The target is an arrestin-like N-terminal domain-containing protein from an unclassified Picosynechococcus.

Target sequence: MIDLQLEQSQIALSHTLSGEFTWQPDNPDKEPKSAKVSMAWFTEGRGTRDYQTVVSQSIEPERLLKFRQRPFEFQLAVPYDAPLTYNGHMFRLMWEVEVRIVFPGIFRPKEKVTQIIQVVPH

Starting antibody Fv, numbered sequentially along each chain: VH: QVQLVQSGGGLVKPGGSLRLSCAASGFTLGLYAMSWIRQAPGKGLEWVSDISPKYDFTEYADFVKGRLTISRDNVKNSMYLHMNSLRVEDTAVYYCARYDLGFDVWGQGTLVTVSA VL: EIVMTQSPGTLSLSPGETATLSCRASQMLRFNTVAWYQQRRGQAPRLLIYGASNRYTDTPDRFRGSGSGTDFILTISRLEPEDFAVYYCQYARSGTVTFGQGTKLEIK

Folding the sequences together gives this model.
Amino acid sequence: MIDLQLEQSQIALSHTLSGEFTWQPDNPDKEPKSAKVSMAWFTEGRGTRDYQTVVSQSIEPERLLKFRQRPFEFQLAVPYDAPLTYNGHMFRLMWEVEVRIVFPGIFRPKEKVTQIIQVVPH
Amino acid sequence: QVQLVQSGGGLVKPGGSLRLSCAASGFTLGLYAMSWIRQAPGKGLEWVSDISPKYDFTEYADFVKGRLTISRDNVKNSMYLHMNSLRVEDTAVYYCARYDLGFDVWGQGTLVTVSA
Amino acid sequence: EIVMTQSPGTLSLSPGETATLSCRASQMLRFNTVAWYQQRRGQAPRLLIYGASNRYTDTPDRFRGSGSGTDFILTISRLEPEDFAVYYCQYARSGTVTFGQGTKLEIK
């Protein structure tokens, strides 16, 4: 189980979003293969759904094992040229922060959590 | 019975070296985050270093400055603190401790005295 | 870097009284992964409370932890002679472990 806490749910372009997460493994016997904290935007509405990861921080598995039930602190910088949050009638552009932990296996089992954020003008 | 048994302390002159030992019984030491914590006479607890489960990912307090090194021997179910270039201010009781939601298992402590 | 500051430095009470020990973080903690330890004279520390409010195994019910954010409290009701000891709070996150400087609970 991953518990994710952000300093704030709204952030301006060119600013840095800080947060922490804790991880309590669903299966304590399995070792993680990889882990990331990322920030992405995606669209909803007419047409094909777009999804774009704009920044991420990779976490070594051995650090992640050390931080079992200890908060892991992270910082993600919002690019100056990223799109803003938009909540229109026919089209929405939304942003999220995701923590993802991937394990070895045929279907690459994973634990993840996401939180919606708002990206506003500088 | 889960316990940590320490050995290896003593009196040493400034600039000297020591190796502290911490042996686990009743659990597999390498499956837990393990730490060294020290306490100068009449003072509080001070974290020194830790080592990750299963791998050798280590971290150290800033005051260590490369003088102290944590290691683990999974065959002996033990961990060590290799102490070099010791200073008078390193005089303390040194504890090994297991981390699981907090430091839930502690060794009995080993006194290190650094004096001329 | 988070500093944990305990108050008071020394607390003088009699058996049967209630002790209130404070631990303040230098900044808001997002997770209340605060632990409390008891250290009797000449002994290793002993875990009492983890996660701010959860009693560890064999911790008597008279020990209660509370708090969130910056302010954390250990309350010891109906003090017994063996409770007169030094108490430490502790916080850990990625990269660091920090103890408070301790509160000595002494008999009046």
């Amino acid at each position: 189980m991953i518990d994710l806490q952000l300093e704030q749910s709204q952030i301006a372009l060119s600013h840095t979003l800080s947060g922490e997460f804790t991880w309590q493994p669903d299966n304590p016997d399995k070792e993680p293969k990889s882990a990331k904290v990322s920030m992405a935007w995606f669209t909803e509405g007419r047409g094909t759904r777009d999804y774009q990861t704009v920044v991420s921080q990779s976490i070594e598995p051995e650090r992640l094992l050390k931080f079992r039930q200890r908060p892991f602190e992270f910082q993600l910088a919002v690019p100056y040229d990223a799109p803003l949050t938009y909540n229109g009638h026919m089209f929405r552009l939304m942003w999220e922060v995701e923590v993802r932990i991937v394990f070895p296996g045929i279907f690459r089992p994973k634990e993840k959590v996401t939180q919606i954020i708002q990206v506003v003008p500088h | 019975q889960v316990q940590l048994v320490q050995s290896g302390g003593g009196l040493v002159k400034p600039g000297g070296s020591l190796r502290l030992s911490c042996a686990a019984s009743g659990f597999t030491l390498g499956l837990y985050a393990m730490s060294w914590i020290r306490q100068a006479p009449g003072k509080g607890l001070e974290w020194v270093s830790d080592i990750s489960p299963k791998y050798d990912f280590t971290e150290y307090a800033d005051f260590v400055k490369g003088r102290l090194t944590i290691s683990r021997d999974n065959v002996k179910n033990s961990m060590y603190l290799h102490m070099n270039s010791l200073r008078v201010e390193d005089t303390a009781v040194y504890y090994c401790a297991r981390y699981d939601l907090g430091f839930d298992v502690w060794g009995q402590g080993t006194l290190v005295t650094v004096s001329a | 870097e988070i500093v944990m500051t305990q108050s008071p430095g020394t607390l003088s009470l009699s058996p049967g009284e209630t002790a209130t020990l404070s631990c303040r973080a230098s900044q808001m903690l997002r997770f209340n992964t605060v632990a409390w330890y008891q250290q009797r004279r000449g002994q290793a520390p002993r875990l009492l409370i983890y996660g701010a409010s959860n009693r560890y195994t064999d911790t008597p019910d008279r020990f209660r932890g509370s708090g969130s954010g910056t302010d954390f409290i250990l309350t010891i009701s109906r003090l017994e002679p063996e409770d007169f000891a030094v108490y430490y709070c502790q916080y850990a996150r990625s990269g660091t472990v920090t103890f408070g400087q301790g509160t000595k609970l002494e008999i009046k």

All structures and binding effects here come from computation, and none has been tested by experiment.

How does the starting design respond to VH D50Y in CDR-H2?

Prediction: The variant ranks far worse. VH D50 lies against target K66 and forms salt bridges with both K66 and R70. Tyrosine removes the negative charge and adds a bulky ring, either of which could explain why no reliable binding pose emerges. The starting design remains the running best.

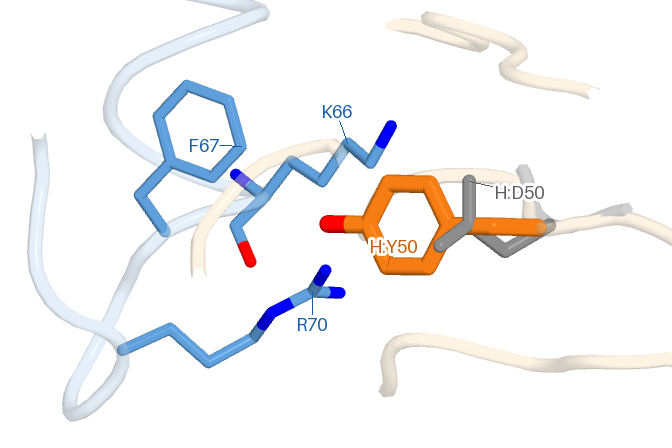
VH D50Y is overlaid on the earlier pose near target K66, F67 and R70, with the old side chain gray, the new one orange and the target blue. Only one of the repeated predictions is pictured each time, with dashes for its possible hydrogen bonds; the text counts only contacts that most of the models share.

What happens when VH A33Y in CDR-H1 is combined with VL F31T in CDR-L1 and VL G95I in CDR-L3?

Prediction: Predicted affinity decreases sharply, and all three swaps are dropped. VL F31 covers a broad target patch of D3, Q5, E20, F21, T22 and P71, which threonine is probably too small to span. VH A33 and VL G95 only graze target K66 and F67, respectively, so larger residues might crowd them. The complex cannot be modeled with confidence, and no single swap can be blamed.

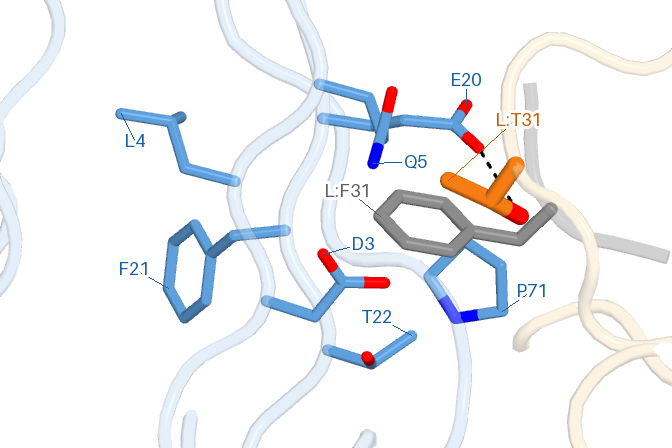
VL F31T is shown with target D3, L4, Q5, E20, F21, T22 and P71.

How does a variant with VH E59L in CDR-H2, VL F31Q and VL T96L in CDR-L3 compare?

Prediction: It ranks far worse than the starting design, which is kept. Leucine cannot make the salt bridge that VH E59 forms with target K66, and glutamine lacks the flat aromatic face of VL F31. VL T96 hydrogen-bonds to target R70 through its backbone, which leucine could do in principle. With no dependable pose, these effects cannot be separated.

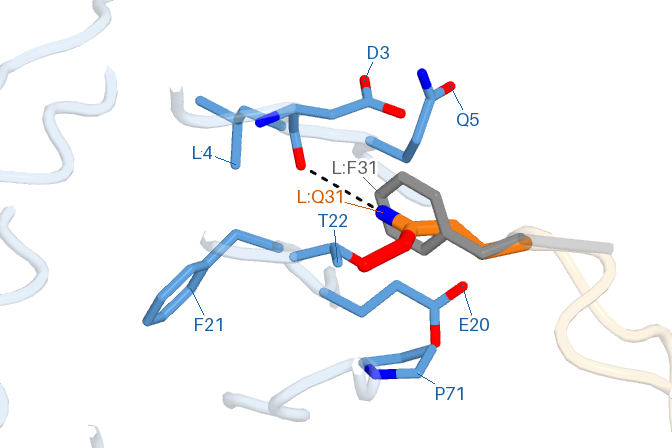
VL F31Q appears beside target D3, L4, Q5, E20, F21, T22 and P71.

What is the effect of VH A33P, VH Y99F in CDR-H3 and VL T33V in CDR-L1 together?

Prediction: Predicted affinity increases greatly, and this variant becomes the running best. VH P33 rests against target K66, which alanine only brushed. VH F99 and VL V33 each shed a hydroxyl while keeping their contacts with target R70 and P71, respectively. Nonpolar groups may suit the proline ring and the hydrocarbon stems of lysine and arginine, though the gain belongs to the set as a whole.

Elsewhere, VH Y32 meets target P28, and new hydrogen bonds join VH K54 to the target D29 backbone and VH D100 to target Q69. VL R93 gives up its salt bridge to target E20 and its backbone hydrogen bond to R70, and VL S94 loses its bond to the target E73 backbone.

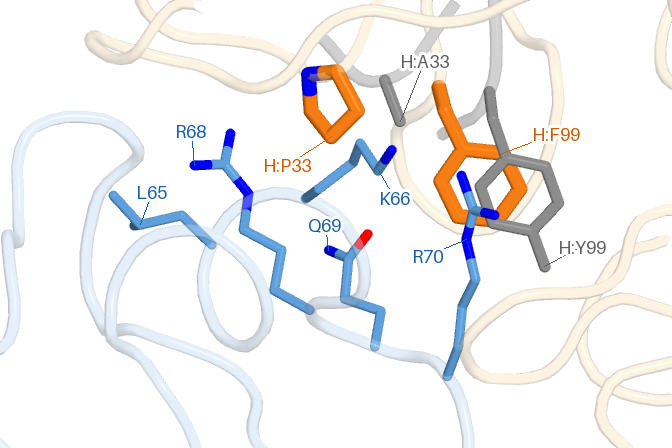
VH Y99F and A33P are shown with target L65, K66, R68, Q69 and R70.

What does VL V33P do to this running best?

Prediction: The swap ranks far worse, so valine stays. VL V33 sits against target P71, but the proline variant has no trustworthy pose. Proline is also nonpolar, which suggests that the trouble lies in its constrained backbone or missing amide hydrogen, perhaps distorting CDR-L1.

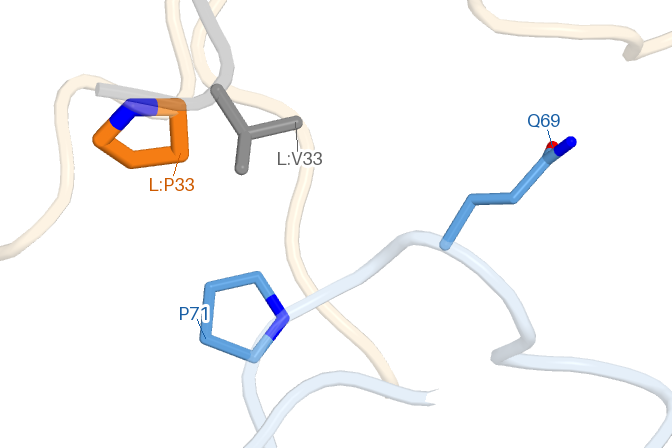
VL V33P is overlaid on the earlier pose beside target Q69 and P71.

How do VH Y55R and F57Y in CDR-H2 fare alongside VL Y91R in CDR-L3?

Prediction: Together they cause a large decrease in predicted affinity and are discarded. VH Y55 hydrogen-bonds to target E31 and lies against E31, E62 and L65. Arginine forms a salt bridge with E62 but abandons E31 and L65. VH Y57 keeps phenylalanine's contacts with target E62, R63 and K66, while VL R91, like the tyrosine, only skims target E20 and P71.

VL R93 regains its salt bridge to target E20, and VH K54 loses its hydrogen bond to the target D29 backbone. The new charge pairs may be poor compensation for the ring at VH 55, although that swap is not tested alone.

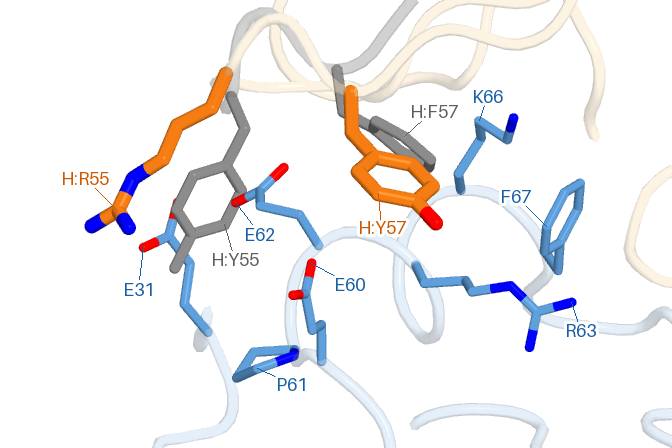
VH F57Y and Y55R appear with target E31, E60, P61, E62, R63, K66 and F67.

What follows from VH S52I in CDR-H2?

Prediction: This variant ranks far worse, and serine is retained. VH S52 fits against target K66, in the short helix that CDR-H2 contacts. Isoleucine yields no credible pose, possibly because its larger, branched side chain does not fit or because the loop needs the serine hydroxyl.

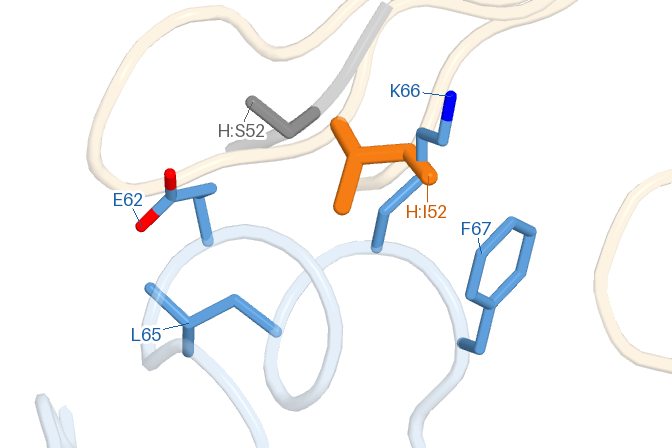
VH S52I is overlaid on the earlier pose near target E62, L65, K66 and F67.

How does adding a methyl group with VL G95A affect the design?

Prediction: Predicted affinity decreases steeply, so glycine stays. VL G95 has only a glancing contact with target F67, and alanine adds an equally faint one with R70. VL R93 gains a salt bridge to target E20 and contact with E73, but VH P33 loses its packing with target K66 and VL S94 loses a hydrogen bond to the target P71 backbone. These shifts do not clearly explain so large a drop. CDR-L3 may need a backbone shape that glycine adopts most easily.

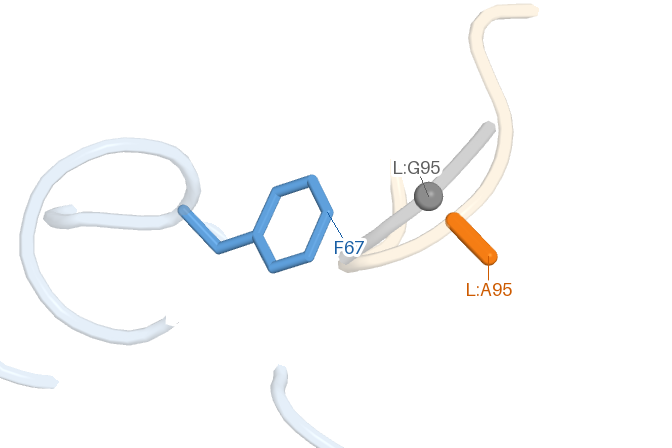
VL G95A is shown beside target F67.

Where does VH F99H place relative to the running best?

Prediction: It ranks worse and is set aside. VH F99 lies against target R70, whereas histidine hardly reaches it. VL R93 recovers its salt bridge to target E20, but VH K54 loses its packing with target E31 and VL S94 loses a hydrogen bond to the target P71 backbone. The smaller, more polar ring probably offers the arginine a poorer surface than phenylalanine does.

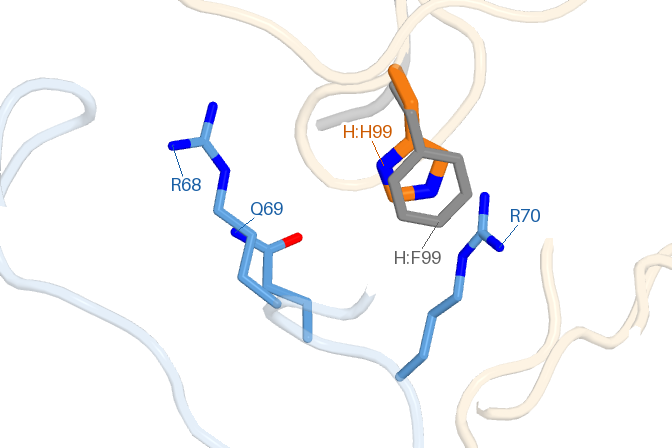
VH F99H appears with target R68, Q69 and R70.

What comes of VL S94L in CDR-L3?

Prediction: There is a large decrease in predicted affinity, and the running best is unchanged. VL S94 nestles against target F67 and F72 and hydrogen-bonds to the target P71 backbone through both its own backbone and its side chain. Leucine might seem suited to the aromatic neighbors, but it gives no reliable pose. Its side chain cannot hydrogen-bond, which may matter so close to the target's main chain.

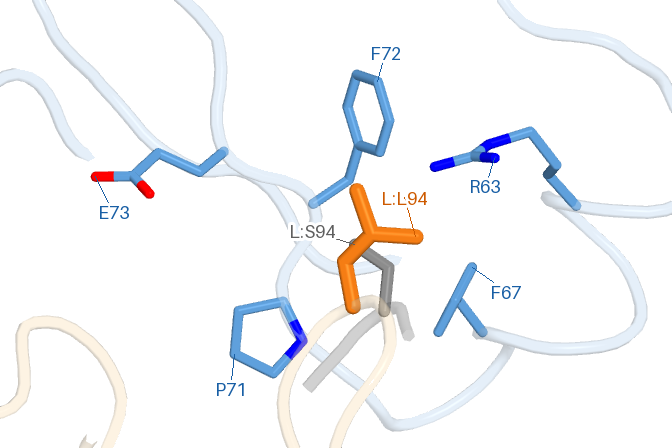
VL S94L is shown with target R63, F67, P71, F72 and E73.

What comes of VL S94N at the same position?

Prediction: The variant ranks better and takes over as the running best. Asparagine preserves the contacts with target F67 and F72 and the backbone-to-backbone bond with P71. It also reaches target E73, hydrogen-bonding to that residue's backbone where serine's side chain bonded to P71. The backbones of VL R93 and G95 both gain hydrogen bonds to target R70. Since asparagine and leucine are similar in size, the contrast suggests that this site rewards a polar group.

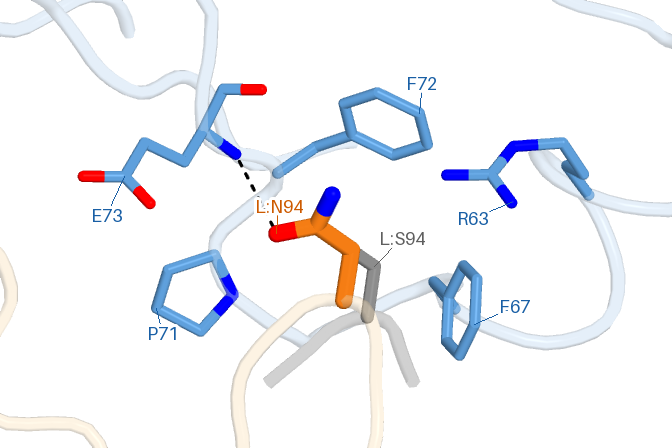
VL S94N is shown with target R63, F67, P71, F72 and E73.

How does the design take VH S52R and F99R together with VL R30K in CDR-L1?

Prediction: Predicted affinity decreases heavily, and none of the swaps is kept. VH S52 and F99 contact target K66 and R70, respectively, so arginines there would bring like charges together. VL R30 touches target Q5 and forms salt bridges with E7, E20 and E73, a network that lysine may span less well despite its positive charge. The pose is too uncertain to tell which change matters most.

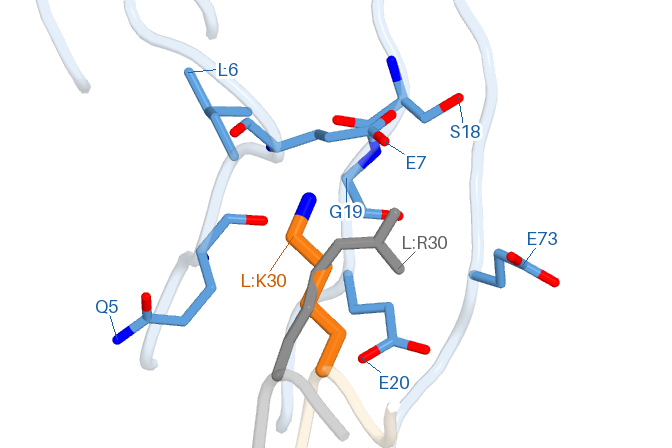
VL R30K is overlaid on the earlier pose near target Q5, L6, E7, S18, G19, E20 and E73.

What is the result of VH D50N?

Prediction: It ranks far worse, so aspartate stays. Asparagine has nearly the same size and shape but cannot form the salt bridges with target K66 and R70. As with tyrosine, no convincing pose is found. Taken together, the two swaps point to the negative charge as the feature this position needs.

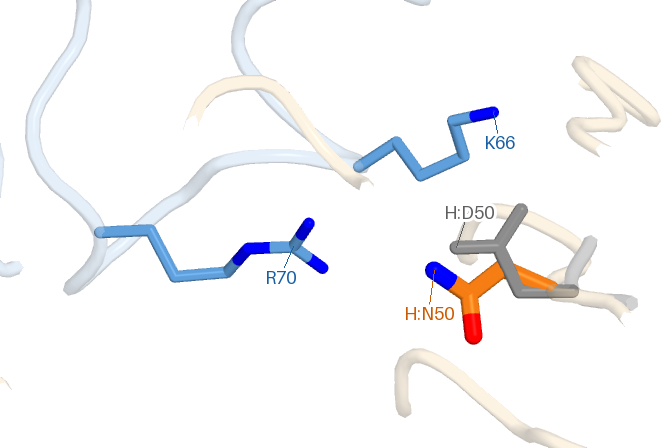
VH D50N is overlaid on the earlier pose beside target K66 and R70.

How do VH L31F in CDR-H1, VH L101N in CDR-H3 and VL F31R perform as a set?

Prediction: The variant ranks far worse and is dropped. VH L31 and L101 make backbone hydrogen bonds to target R68 and Q69, respectively, and the L101 side chain also leans on Q69. VL F31 covers its broad target patch, which now includes L4. The swaps add bulk at VH 31, polarity at VH 101 and charge at VL 31, leaving no dependable pose. Every variant lacking VL F31 fares badly, but each carries other swaps too.

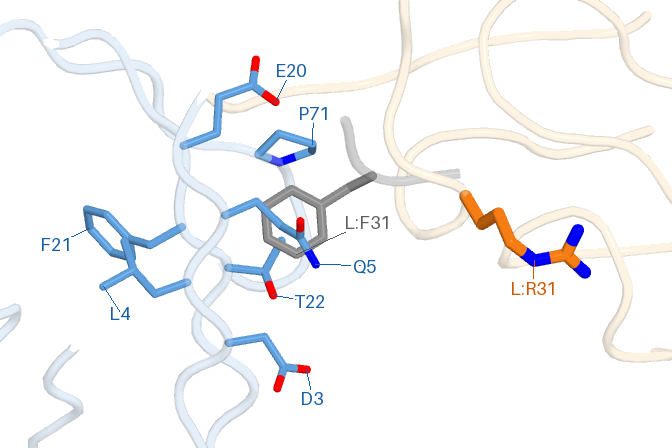
VL F31R is overlaid on the earlier pose with target D3, L4, Q5, E20, F21, T22 and P71.

What does VH T58A in CDR-H2 do?

Prediction: Predicted affinity increases, making this variant the running best. Threonine and alanine both make only marginal contact with target K66, so the contacts do not explain the gain. An indirect effect on the neighboring VH F57 and E59 is possible.

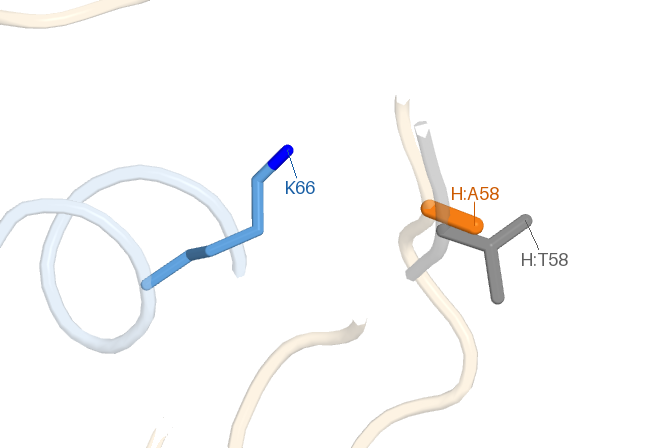
VH T58A appears beside target K66.

How does VH Y32R in CDR-H1 compare?

Prediction: The swap ranks far worse, and tyrosine is kept. VH Y32 rests on target P28, while arginine makes no lasting contact with the target. VH L31 and P33 also lose their packing with target D29 and K66, respectively, and VH K54 loses its hydrogen bond to the target D29 backbone. The aromatic ring probably suits the proline and helps hold the surrounding loops in place.

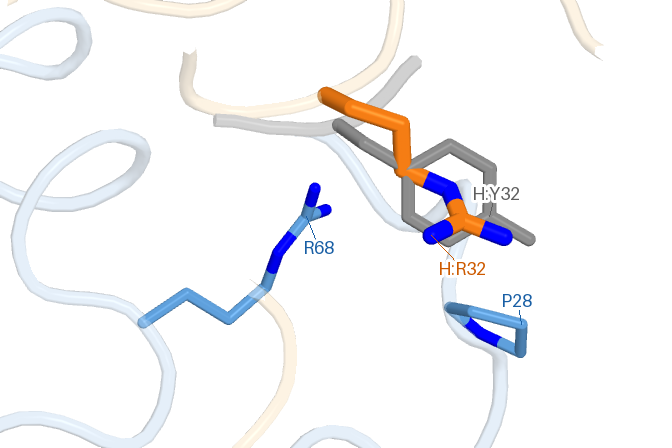
VH Y32R is shown with target P28 and R68.

The best design overall carries VH A33P, T58A and Y99F with VL T33V and S94N. It ranks far better than the start, and its interface is modeled with confidence.

Its sequences are: VH: QVQLVQSGGGLVKPGGSLRLSCAASGFTLGLYPMSWIRQAPGKGLEWVSDISPKYDFAEYADFVKGRLTISRDNVKNSMYLHMNSLRVEDTAVYYCARFDLGFDVWGQGTLVTVSA VL: EIVMTQSPGTLSLSPGETATLSCRASQMLRFNVVAWYQQRRGQAPRLLIYGASNRYTDTPDRFRGSGSGTDFILTISRLEPEDFAVYYCQYARNGTVTFGQGTKLEIK

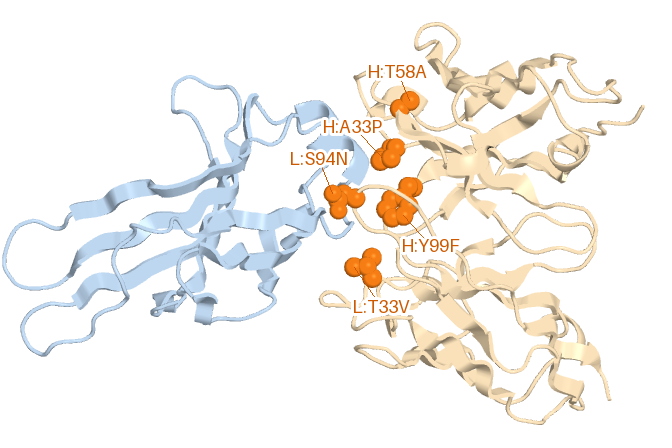
The final complex is shown with the target pale blue, the binder pale orange and the side chains that differ from the start as orange spheres.

The predictions favor a binder organized around target K66 and R70. They call for a negative charge at VH D50, a small neighbor at VH S52, and phenylalanine over histidine at VH 99. Along target F67 and P71 to E73, they favor a hydrogen-bonding asparagine at VL 94 followed by glycine, while target P28 prefers the ring of VH Y32. Alanine is preferred to threonine at VH 58 for unclear reasons.

Evidence from combined swaps is less direct, but it supports nonpolar VH P33 and VL V33, aromatic VL F31 and VH Y55, acidic VH E59 beside target K66, and VL R30 facing the target's glutamates. The changes predicted to be worth avoiding are neutralizing VH D50, enlarging VH S52 or VL G95, placing leucine at VL 94 or proline at VL 33, and trading the interface's aromatic rings for arginine.